Scientist: The target is 2-amino-4-hydroxy-6-hydroxymethyldihydropteridine pyrophosphokinase from Dysgonomonas: MNKILLSIGTNENREASLVLCHQLLNNLFEEIHYSETSITKPYGVKYHNDFLNQLAIAYTEQDKEDIHAALKELEKKMGRKASDKESGIVVIDIDIVIWNQEIIKATDIERTYIKDLLPTLDIQLLS

The starting nanobody is: QVQLQESGGGLVQAGGSLRLSCAASGITSNNYVMAWYRQTPGKQRERIAIIDSSGKTDYVDSVKGRFTISRDDAKNTMYLQMNSLIPEDTAVYYCNLYRAQNFLLSEFWGRGTQVTVSS

Colleague: All structures and binding effects we discuss are computed predictions, not measurements.

Scientist: Numbering sequentially along each chain, binder Leu105 in CDR3 rests against target Ile98, Ile109 and Leu118. Does L105R improve binding?

Colleague: No, the prediction is a regression. The mutant has no reliable modelled placement, perhaps because this greasy patch cannot accommodate a charge.

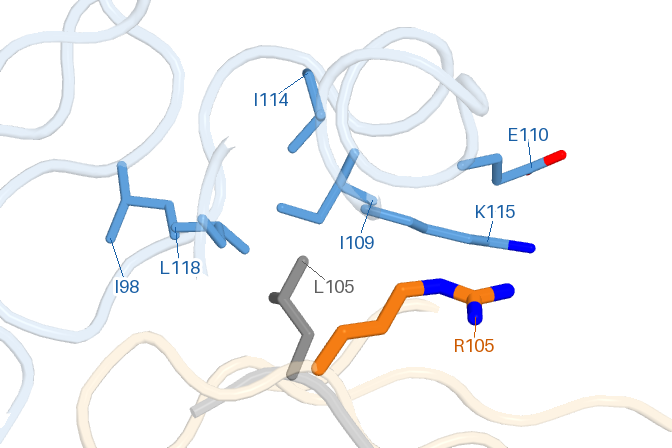
L105R, with the old side chain gray, the new one orange, and target residues including Ile98, Ile109 and Leu118 blue. Only one of the repeated predictions is pictured each time, with dashes for its possible hydrogen bonds; the text counts only contacts that most of the models share.

Scientist: Binder Asp52 in CDR2 grazes target Ala106. What does D52P do to engagement?

Colleague: No change is expected, so Asp52 stays. Proline sits against Ala106, but binder Asp58 loses target Thr107, possibly an even trade.

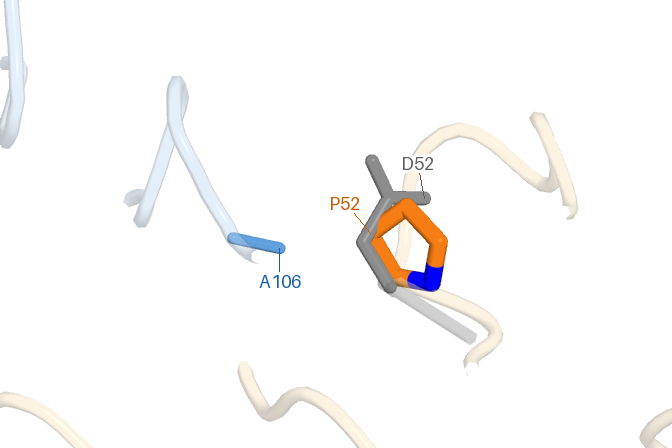
D52P beside target Ala106.

Scientist: Does L105E, replacing that same leucine on the hydrophobic patch, tend to improve or spoil binding?

Colleague: It is predicted to spoil it, and again no dependable pose emerges. Both charges fare badly, suggesting this spot needs a nonpolar side chain. Leucine stays.

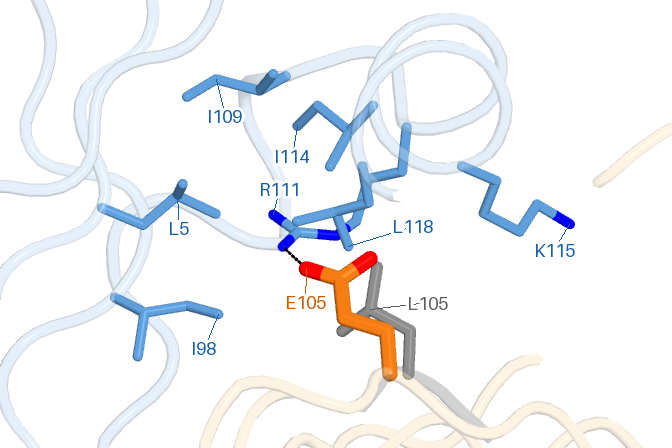
L105E near target Ile98, Ile109 and Leu118.

Scientist: Binder Asn31 in CDR1 just brushes target Gln101. Is N31L an improvement?

Colleague: Yes, a predicted improvement, and it becomes the incumbent. Leucine lies against Gln101, probably using the carbon stem that even a polar side chain offers.

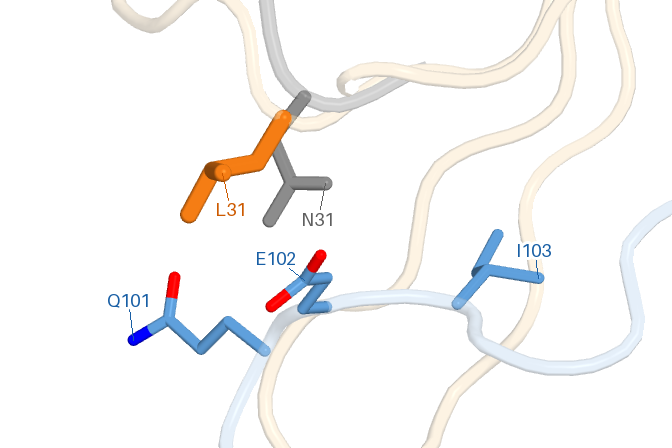
N31L with target Gln101, Glu102 and Ile103.

Scientist: In CDR3, binder Tyr98 contacts target Ile109 and Glu110, while binder Leu104 has no consistent partner. What do you predict for Y98W/L104Q?

Colleague: Stronger engagement is expected, and both mutations carry forward. Tryptophan keeps those contacts and reaches target Lys115, while glutamine skims target Ile123 and Leu126. The broader ring may help, as may removing an exposed leucine, but neither can be credited alone.

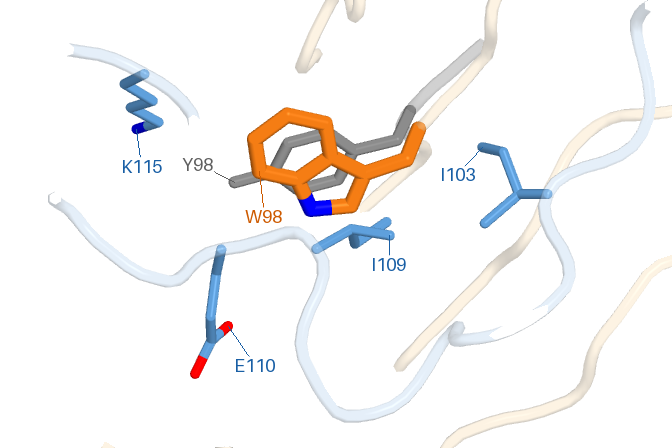
Y98W with target Ile109, Glu110 and Lys115.

Scientist: Binder Phe103 in CDR3 nestles among target Lys3, Ile4, Leu5, Ile57, Ile98, Asn100 and Leu126. Does F103I help or hurt?

Colleague: It helps predicted binding and joins the incumbent. Isoleucine keeps all but Asn100 and Leu126, and binder Asn102 gains a hydrogen bond to target Lys3. A smaller hydrophobe may let the loop settle better.

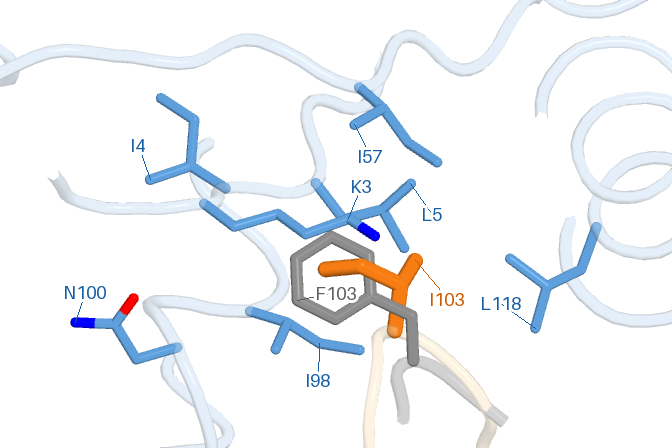
F103I among target Lys3, Leu5, Ile57 and Ile98.

Scientist: Binder Ser54 in CDR2 makes no lasting target contact. Does S54R improve binding?

Colleague: No, modelled binding is neither better nor worse, so serine stays. Arginine forms a salt bridge with target Glu102 but approaches target Lys64, so attraction and repulsion may cancel.

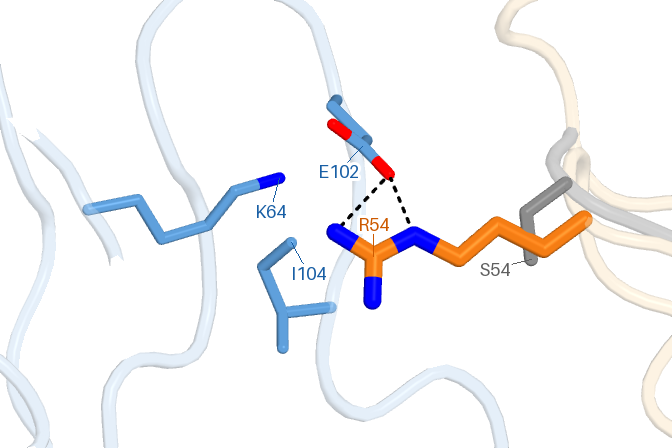
S54R with target Lys64 and Glu102.

Scientist: Binder Asp58 in CDR2 leans on target Thr107. What follows from D58E?

Colleague: Probably no change in computed engagement, and the incumbent stands. Glutamate keeps the same charge and partner, apparently adding little, while binder Ile50 loses touch with Thr107.

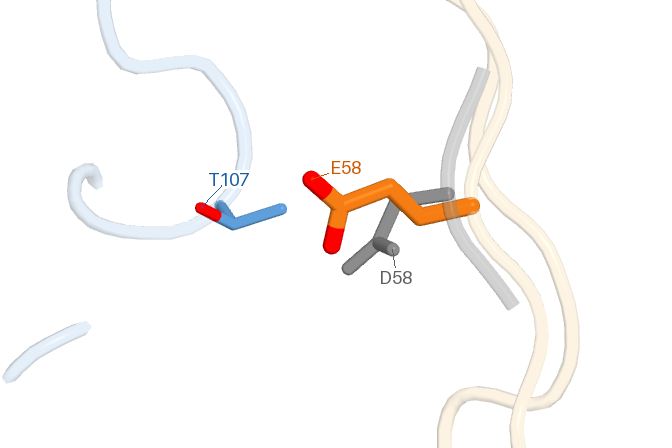
D58E beside target Thr107.

Scientist: Binder Leu31 meets target Gln101, and binder Leu105 now touches target Ile98, Ile103 and Ile109. Does L31T/L105W improve or spoil binding?

Colleague: It spoils predicted binding badly, so both leucines stay. Threonine scarcely reaches Gln101. Tryptophan trades target Ile103 for Ile114 and Leu118, and binder Ile50 and Asp58 both lose target Thr107. Its bulk may shift the binder, but the two mutations' effects cannot be separated.

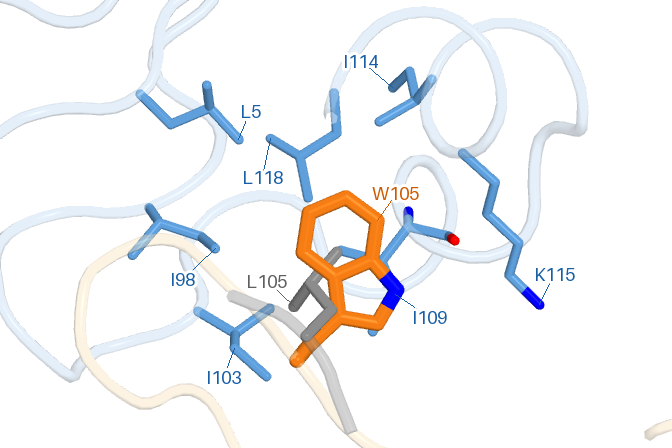
L105W among target Ile98, Ile109, Ile114 and Leu118.

Scientist: Binder Ala100 in CDR3 touches target Ile98, Gln101 and Ile103. Is the A100T mutant better?

Colleague: Yes, it is predicted to be, and becomes the incumbent. Threonine keeps the same partners, perhaps filling the space more fully. Binder Asn102 also gains contact with target Leu126, while binder Ile50 loses target Thr107.

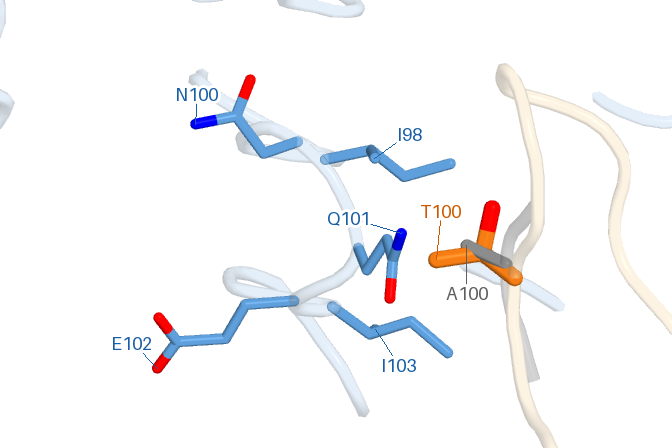
A100T with target Ile98, Gln101 and Ile103.

Scientist: Binder Glu107 in CDR3 has no stable target contact in the incumbent. How does E107Q affect engagement?

Colleague: It is expected to stay about level, so glutamate remains. Glutamine only grazes target Glu110, and the charge here seems to matter little.

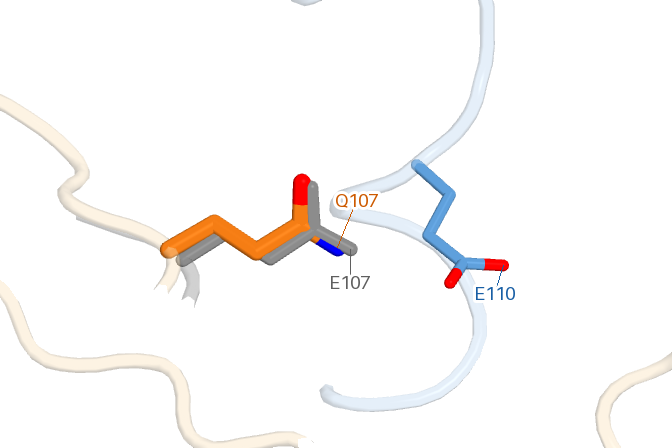
E107Q near target Glu110.

Scientist: Binder Asn102 in CDR3 hydrogen-bonds to target Lys3 and the backbone of target Leu126 and Ser127, and also rests on Leu126. Does N102E help or harm binding?

Colleague: It greatly harms predicted binding and is dropped. Glutamate merely lies against Ser127, and binder Gln104 loses its hydrogen bond to the Leu126 backbone. Unlike asparagine's amide, a carboxylate cannot donate hydrogen bonds, which may unravel the network.

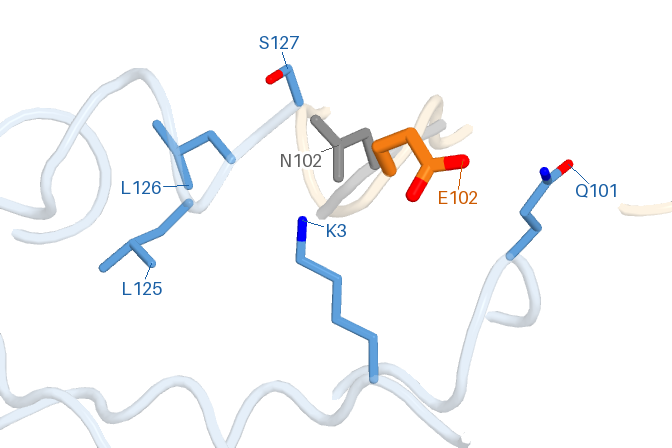
N102E with target Lys3, Leu126 and Ser127.

Scientist: Binder Tyr32 in CDR1 has no regular target partner. Does Y32F bring an improvement?

Colleague: No, predicted binding is much the same, so tyrosine stays. Phenylalanine finds no partner either, suggesting the hydroxyl is unimportant, though binder Asn102 picks up packing against target Ser127.

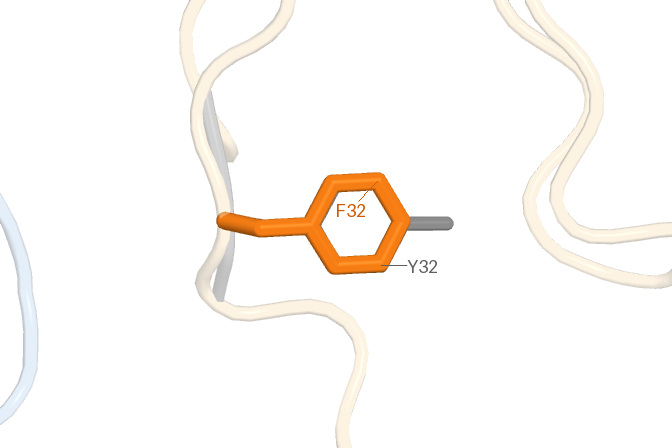
Y32F, with no target residue close enough to draw.

Scientist: Binder Ile103 now sits among target Lys3, Ile4, Leu5, Ile57, Ile98 and Leu126. What is the consequence of I103Y?

Colleague: Far weaker engagement is predicted, so isoleucine stays. Tyrosine hydrogen-bonds to the backbone of target Lys3, Ile4 and Asn100 but gives up packing with Ile4, Ile57 and Leu126. Binder Asn102 loses its hydrogen bonds to Lys3 and Leu126, and binder Thr100 loses target Ile103. The long, polar-tipped ring probably displaces the loop, outweighing gains such as binder Glu107's salt bridge to target Lys115.

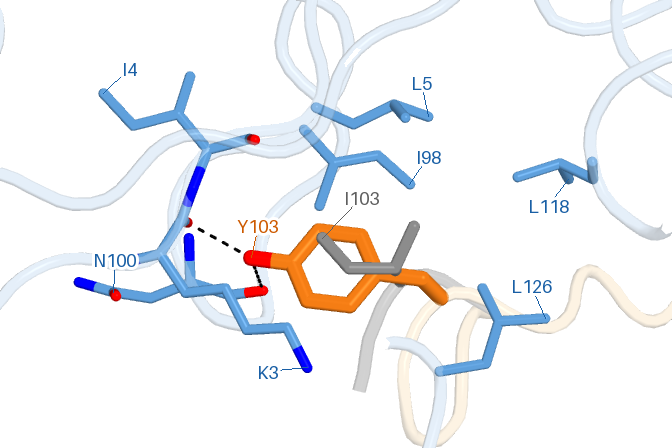
I103Y among target Lys3, Ile4, Leu5 and Asn100.

Scientist: N102K replaces the binder asparagine bonded to target Lys3, Leu126 and Ser127. Does it tend to improve or spoil binding?

Colleague: It spoils modelled binding severely, and the incumbent holds. Lysine only rests on Ser127, and binder Gln104 again loses its backbone bond. New contacts from binder Trp98 to target Lys115 and binder Thr100 to target Gln101 don't compensate. With both charges so costly, asparagine's short, neutral amide is probably what fits.

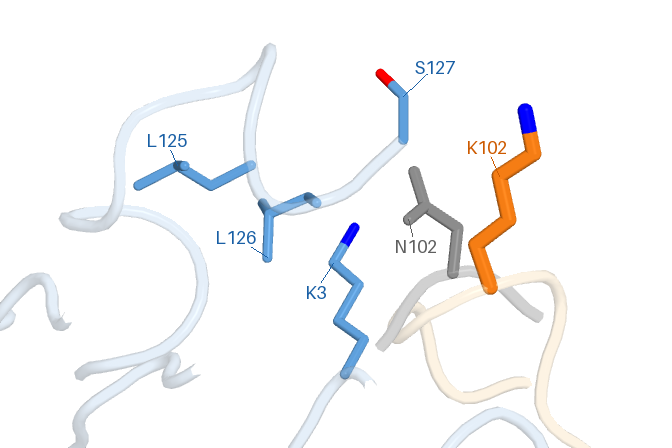
N102K with target Lys3, Leu126 and Ser127.

Scientist: Which design is best overall?

Colleague: The N31L/Y98W/A100T/F103I/L104Q mutant, predicted to bind far better than the start, with a confidently modelled interface: QVQLQESGGGLVQAGGSLRLSCAASGITSNLYVMAWYRQTPGKQRERIAIIDSSGKTDYVDSVKGRFTISRDDAKNTMYLQMNSLIPEDTAVYYCNLWRTQNIQLSEFWGRGTQVTVSS

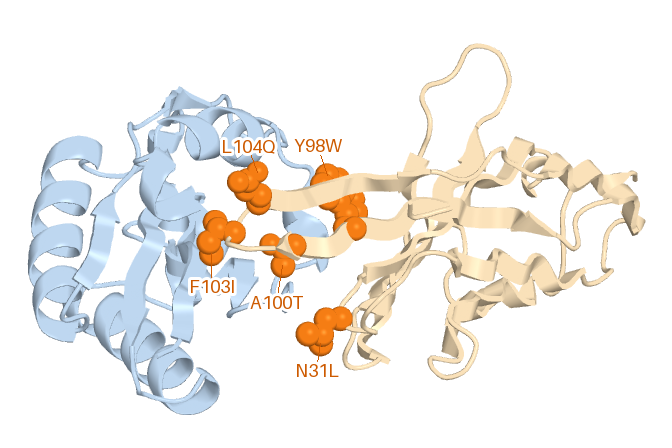
The final complex, with the target pale blue, the binder pale orange, and side chains differing from the start as orange spheres.

Scientist: So what does this target want from a binder?

Colleague: The predictions favor a CDR3 that covers the hydrophobic surface around target Ile98 with medium-sized aliphatic side chains, binder Ile103 and Leu105, supported by the compact Thr100. Beside them, the neutral amides of binder Asn102 and Gln104 hydrogen-bond to the target's C-terminal backbone. Leucine suits binder position 31, against target Gln101. Binder Trp98 lays a broad ring over target Ile109 and Glu110, though its benefit is seen only together with Gln104.

Binder Val33, Ile50 and Asp58 cover the stretch around target Ala106 and Thr107. The binder's framework residues Tyr37 and Arg47, never varied, hold target Glu110 by a hydrogen bond and a salt bridge.

The predictions disfavor either charge at binder positions 102 and 105, tyrosine at 103, and the L31T/L105W pair, while the mutations tried at 32, 52, 54, 58 and 107 make little difference. Extra contacts do not appear to repay disturbing the fit of CDR3.